# Side-chain replacements in a nanobody against a gammaproteobacterial carrier domain

The site on this carrier domain-containing protein from Gammaproteobacteria poses a mixed chemical problem. Hydrophobic side chains on its helices lie among serines, asparagines and exposed backbone groups, so a binder must cover nonpolar surface without stranding polar atoms. All structures and binding effects described here were computed, not measured.

Target sequence: MTDYQEYLDFLYSALAFQNKKQLVLSEDTALVADMGLSSLEVMEFIEKIEDHFDISIPLNILPDVNTIGDLAKKVRELNL

Starting nanobody: EVQLVESGGGLVQAGGSLRLSCVASGIVSSDSLMAWYRQPPGNERDWVATIIRGSTHYADSVKGRFTVSRDNAKNTLYLQMNSLEPEDTATYYCWDLDAQIWGQGTLVTVSS

This is the structural model for those sequences.
């Protein structure tokens, strides 16, 4: 069973190339508002997560996912 | 400031068709992910269809019946809904990922 911090750590690493502002990432960091990710960059990030955990992330959740922490929580729920 | 306004909803009999429009006011990126969601009365919001850079994706429940398209010159997102069923009854919402905004919704009622 993977704990919450392991999900966060993976998400941080998966965002490394997209973190062009070199922000200090935290669970409160917003993907669009803080990092400025485009729609394509968000979808690329989601694909990395799906590949790593071997899961499918439903599009229902996209409007509810604002921060890295929001997504980590949803990914953990899906990977249980 | 960007706003999304949906239109085209109404009452239609089962087997009928409707086309929904979502007009964006303000600057919306032509590369932004746009999507349709719906909320049936008394139920949770469901994803319907997504378009990004011409690539389209559909929920299984609407695949083959619904078509999403986008006219960037008119800043308008469309949802063509064919072979409507009573289960398609919902308020339909347009959403833009880059702007992080929703429209106000347009009600579709499908009678048997």
């Amino acid at each position: 069973m993977t704990d919450y911090q392991e999900y966060l750590d993976f998400l941080y690493s998966a965002l490394a190339f997209q973190n062009k502002k070199q922000l200090v990432l935290s669970e409160d960091t917003a993907l669009v508002a803080d990092m400025g990710l485009s729609s394509l960059e968000v979808m690329e990030f989601i694909e990395k997560i799906e590949d790593h955990f071997d899961i499918s992330i439903p599009l229902n959740i996209l409007p509810d996912v604002n921060t890295i922490g929001d997504l980590a929580k949803k990914v953990r729920e899906l990977n249980l | 400031e960007v706003q999304l306004v949906e239109s085209g909803g109404g009452l239609v009999q089962a087997g009928g068709s409707l086309r929904l429009s979502c007009v964006a006011s303000g600057i919306v990126s032509s590369d932004s992910l746009m999507a349709w969601y719906r909320q049936p009365p008394g139920n949770e919001r469901d994803w319907v269809a997504t378009i990004i850079r011409g690539s389209t994706h559909y929920a299984d429940s609407v695949k083959g019946r619904f078509t999403v398209s986008r006219d960037n010159a008119k800043n308008t997102l469309y949802l063509q809904m064919n072979s409507l069923e009573p289960e398609d009854t919902a308020t339909y919402y347009c959403w833009d990922l880059d702007a992080q905004i929703w429209g106000q919704g347009t009600l579709v009622t499908v009678s048997s």

Numbering is sequential along each chain, not by antibody convention. In the starting model, the binder's CDR loops gathered around target Ser39, while its framework met target Leu59, Asn60, Pro63 and Asp64. Each candidate carried one replacement and was compared with the incumbent, the best design up to that point.

## S32N

The binder with S32N was predicted to bind less avidly than the incumbent. In CDR1, Ser32 had hydrogen-bonded to target Ser39, whereas the longer asparagine only grazed it, suggesting a poorly placed amide.

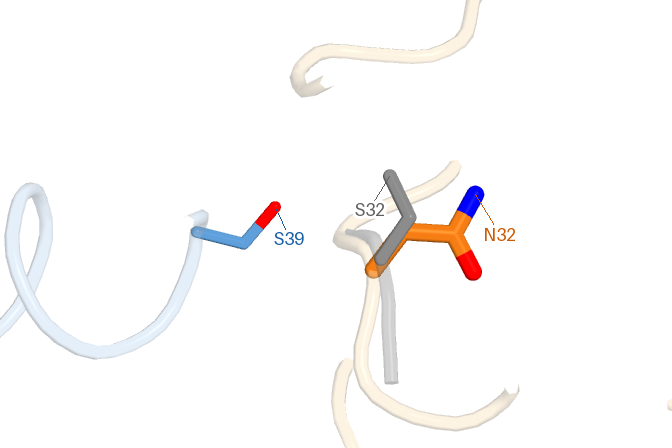
S32N near target Ser39, with the old side chain gray, the new one orange and the target blue. Throughout, dashed lines are the polar contacts of just the one model drawn; the description keeps to bonds found in a majority of the models.

## D98R

In terms of predicted binding, D98R was a large step backward. Asp98 in CDR3 had hydrogen-bonded to the side chain and backbone of target Ser39. Arginine, which cannot accept hydrogen bonds through its side chain, yielded no reliable model of the complex.

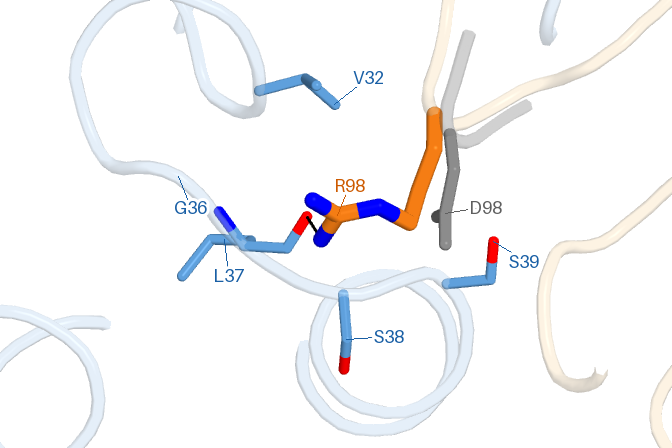
D98R with target Val32 and Gly36 through Ser39.

## I52R

I52R was likely to be highly detrimental to binding. Ile52 in CDR2 had rested against target Ser39, and the variant could not be placed with confidence. A long, charged side chain may have been hard to accommodate there.

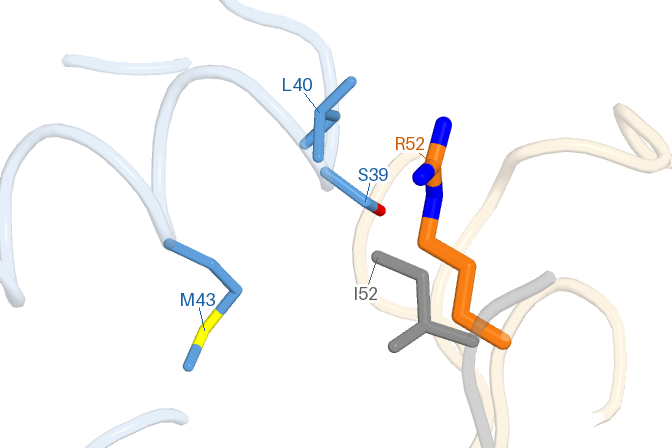
I52R laid onto the earlier design's pose, beside target Ser39, Leu40 and Met43.

## D98Q

D98Q appeared to improve modelled binding and became the incumbent. Glutamine preserved the hydrogen bonds to target Ser39 and added packing against Ser38, although binder Gln100 lost its contact with target Val32. A neutral amide that both donates and accepts hydrogen bonds probably suited this spot better than either charge.

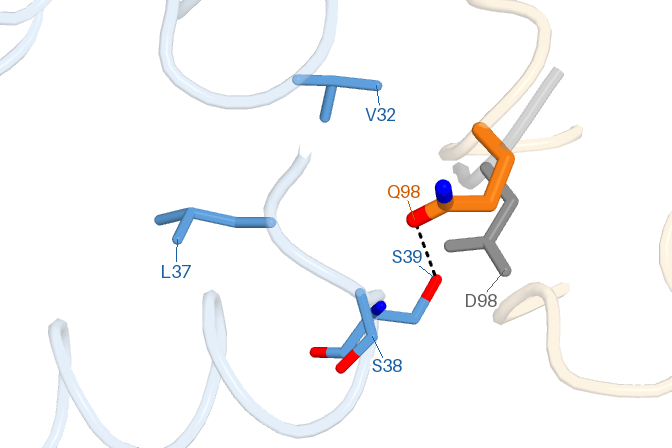
D98Q with target Val32, Leu37, Ser38 and Ser39.

## S32K

Predicted affinity declined sharply with S32K. In the new incumbent, Ser32 only brushed target Ser39, and lysine did the same, so the contacts did not explain the loss. Together with S32N, the result suggested a preference for a small residue.

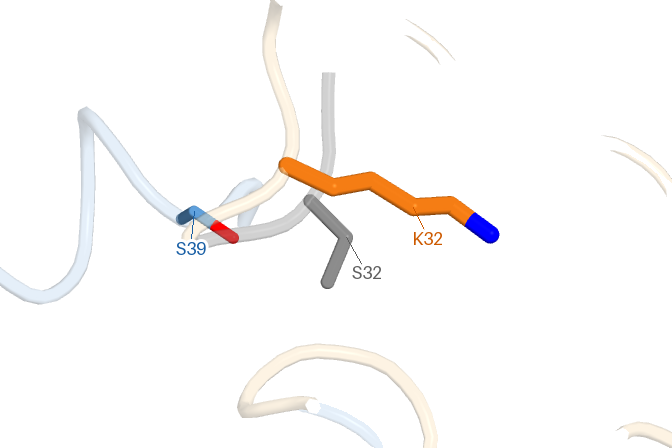
S32K near target Ser39.

## Q100F

The binder with Q100F was expected to bind more avidly than the incumbent and was carried forward. Gln100 in CDR3 had made only glancing contact with target Val65 and Asn66. Phenylalanine lay against both and against Pro63, plausibly because a flat, nonpolar ring fitted this surface.

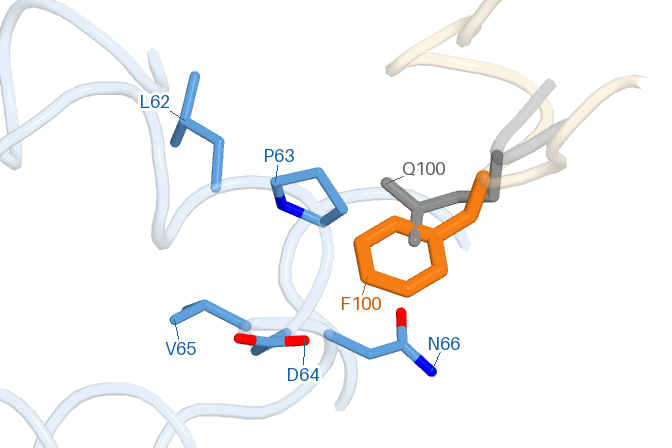
Q100F beside target Leu62 through Asn66.

## F100Y

For predicted binding, F100Y was a major setback. Tyrosine retained the ring's packing and added hydrogen bonds to the backbone of target Pro63, Val65 and Asn66. These contacts did not account for the decline, although the cost of stripping water from the hydroxyl may have contributed.

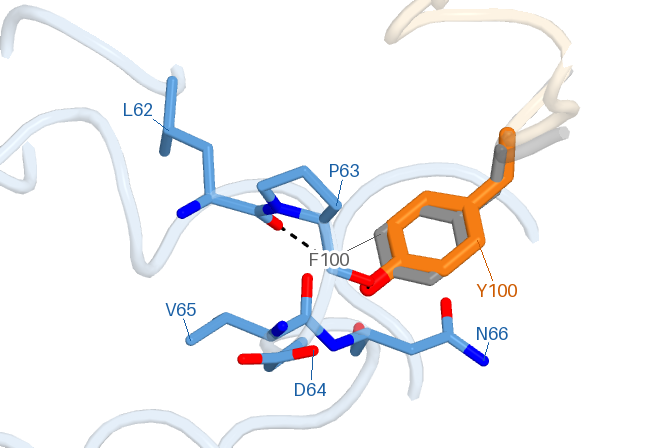
F100Y beside target Leu62 through Asn66.

## L33M

L33M was likely detrimental to binding relative to the incumbent. Leu33 in CDR1 had bridged target Met43 and Leu62. Methionine kept the Leu62 contact and the hydrogen bond from the binder's backbone to target Ser39, but lost Met43. Its unbranched chain apparently filled the space less well.

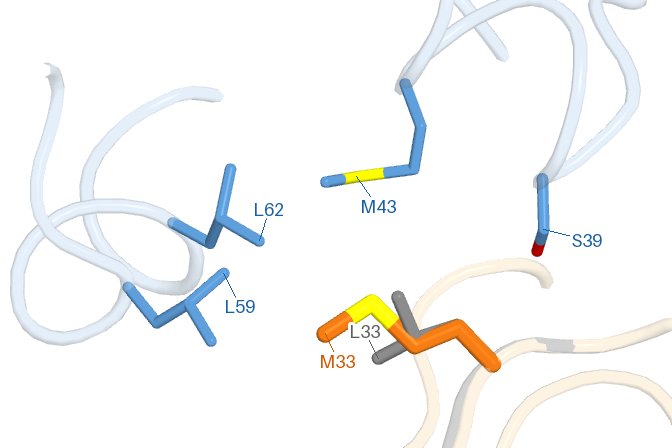
L33M among target Ser39, Met43, Leu59 and Leu62.

## F100L

F100L appeared to impair computed binding severely. Leucine gave up the ring's packing on target Pro63, Val65 and Asn66, keeping only a faint touch on Asn66, and binder Tyr37 no longer packed against target Asn60. Hydrophobicity alone seemed insufficient here.

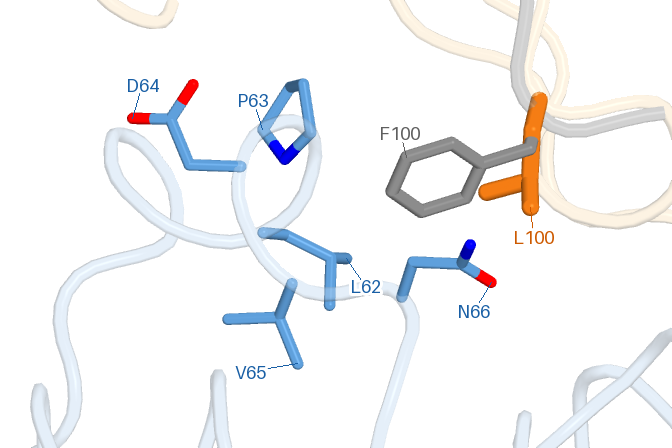
F100L beside target Leu62 through Asn66.

## W95M

Predicted affinity fell steeply with W95M. Trp95 in CDR3 had covered target Leu62 and Pro63, and methionine left the placement of the binder uncertain. A slender, flexible chain probably could not substitute for the broad indole.

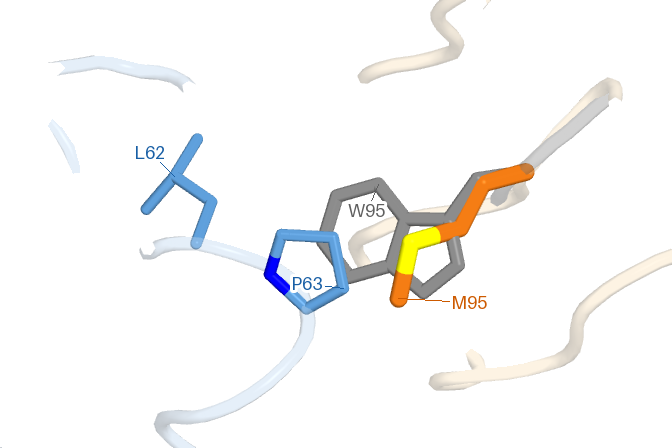
W95M laid onto the earlier design's pose, against target Leu62 and Pro63.

## W95R

The binder with W95R was expected to bind far less avidly than the incumbent. Again, no dependable complex emerged, even though target Asp64 offered a nearby negative charge. Both replacements implied that target Leu62 and Pro63 needed a large, rigid, nonpolar face.

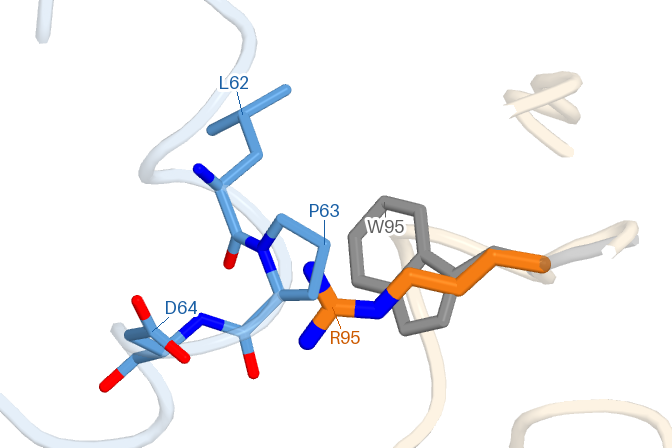
W95R laid onto the earlier design's pose, with target Leu62, Pro63 and Asp64.

## I52W

In terms of modelled binding, I52W was much worse than the incumbent, in which Ile52 contacted target Ser39 and Leu40. Tryptophan kept these partners and also reached Met43, so lost contact was not the explanation. Like arginine, it may have been too large.

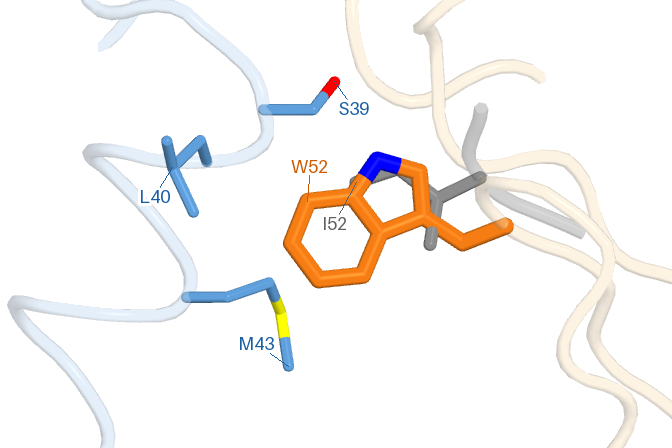
I52W beside target Ser39, Leu40 and Met43.

## F100W

F100W was likely to weaken binding. Tryptophan retained the packing of phenylalanine, reached target Val32 and hydrogen-bonded to the backbone of Pro63, while binder Leu97 gained contact with target Leu62. As with tyrosine, a more extensive interface left the decline unexplained.

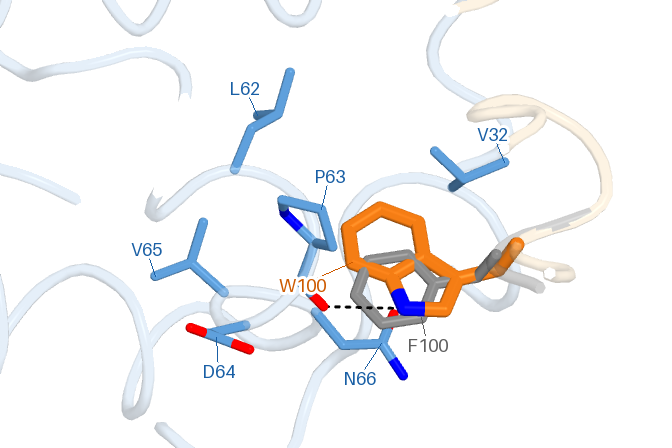
F100W with target Val32 and Leu62 through Asn66.

## L97I

L97I appeared to impair predicted binding greatly. Leu97 in CDR3 had sat against target Ser39 and Val42, whereas isoleucine merely skimmed these residues, Val32 and Leu62. Moving the branch closer to the backbone presumably spoiled the fit.

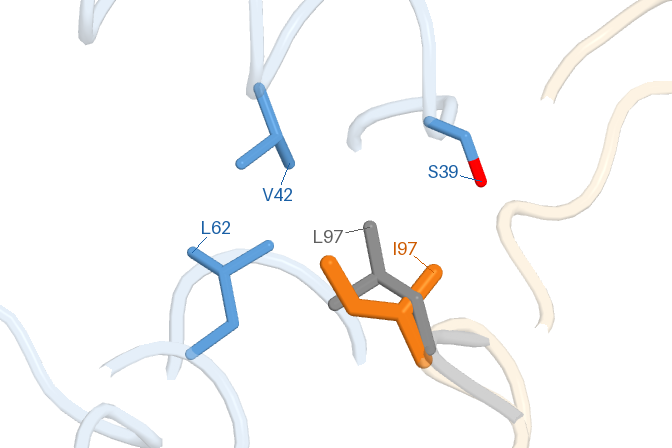
L97I among target Ser39, Val42 and Leu62.

## L33I

Computed affinity dropped markedly with L33I. Isoleucine kept the backbone hydrogen bond to target Ser39 and packed against Ser39 and Met43, but lost Leu62. The binder's Tyr37 switched its hydrogen bond from the backbone of target Leu59 to that of Asn60, and Trp47 lost its Leu59 packing and its backbone bond to Asn60. Binder Thr50 and Ile52 met target Leu59 instead. Only leucine had spanned Met43 and Leu62, which may have steadied the wider interface.

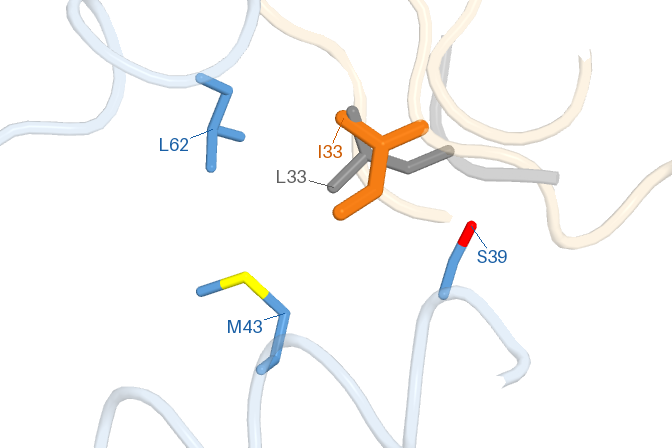
L33I among target Ser39, Met43 and Leu62.

## F100S

The binder with F100S was predicted to bind less avidly than the incumbent. Serine made no lasting contact where the ring had covered target Pro63, Val65 and Asn66, and binder Leu97 shifted from target Ser39 to Leu62. The lost packing was a plausible cost, but did not explain why serine fared better than leucine or tyrosine.

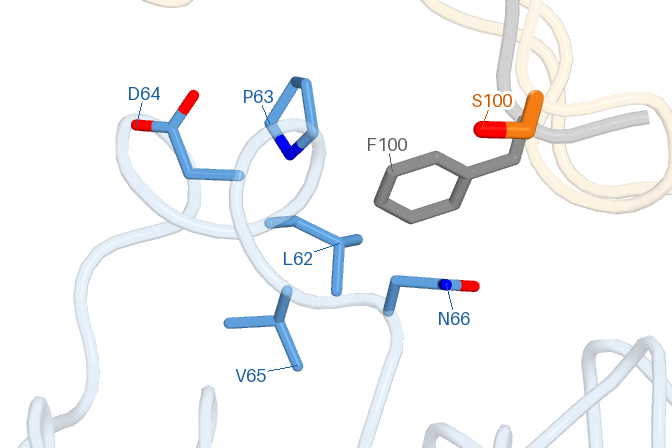
F100S beside target Leu62 through Asn66.

## I52L

For predicted binding, I52L was an improvement over the incumbent and was retained. Leucine contacted target Ser39 and Leu40, just as isoleucine had. The contacts therefore did not explain the gain, which may have reflected a subtly better shape at the same size.

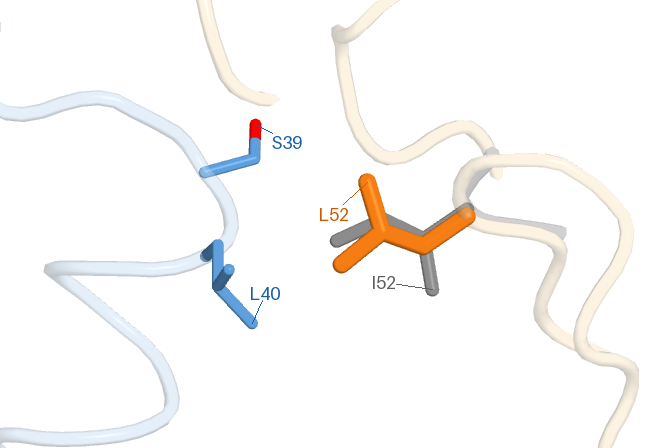
I52L beside target Ser39 and Leu40.

## The final design

The best design combined D98Q, Q100F and I52L. It was predicted to bind far better than the starting nanobody, with a confidently modelled interface in which Gln98 also hydrogen-bonded to the backbone of target Leu37.

Final sequence: EVQLVESGGGLVQAGGSLRLSCVASGIVSSDSLMAWYRQPPGNERDWVATILRGSTHYADSVKGRFTVSRDNAKNTLYLQMNSLEPEDTATYYCWDLQAFIWGQGTLVTVSS

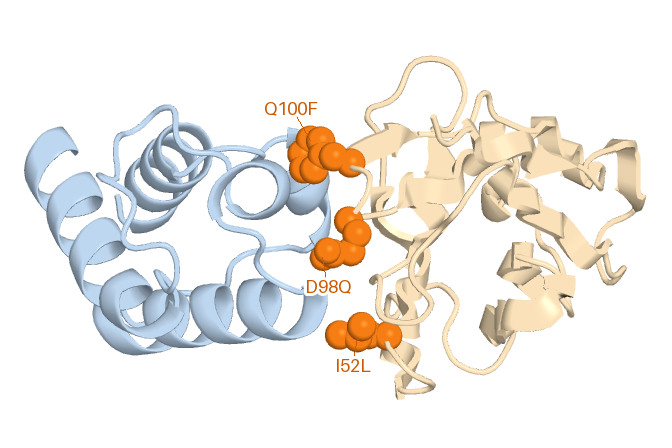
The final complex, with the target pale blue, the binder pale orange and the side chains that differ from the start as orange spheres.

## What the target wants from a binder

Around target Ser39, the predictions favored a neutral amide at binder position 98, a small serine at 32 and leucines at 33, 52 and 97. Leu33 bridged target Met43 and Leu62, Leu52 met Leu40, and Leu97 met Val42. Isoleucine was inferior at each leucine position, so branching appeared to matter as well as hydrophobicity.

Around target Pro63, they favored aromatic faces: tryptophan at binder position 95 and phenylalanine at 100. The framework residues Tyr37, Arg45, Trp47 and Trp102 completed the interface along target Leu59, Asn60, Pro63 and Asp64, including a salt bridge from Arg45 to Asp64, but were never varied.

The predictions argued against positive charge at binder positions 32, 52, 95 and 98, against a bulky ring at 52, and against removing the ring at 95 or 100. They also disfavored adding a hydroxyl or a larger ring to Phe100, where extra contacts did not translate into better predicted binding.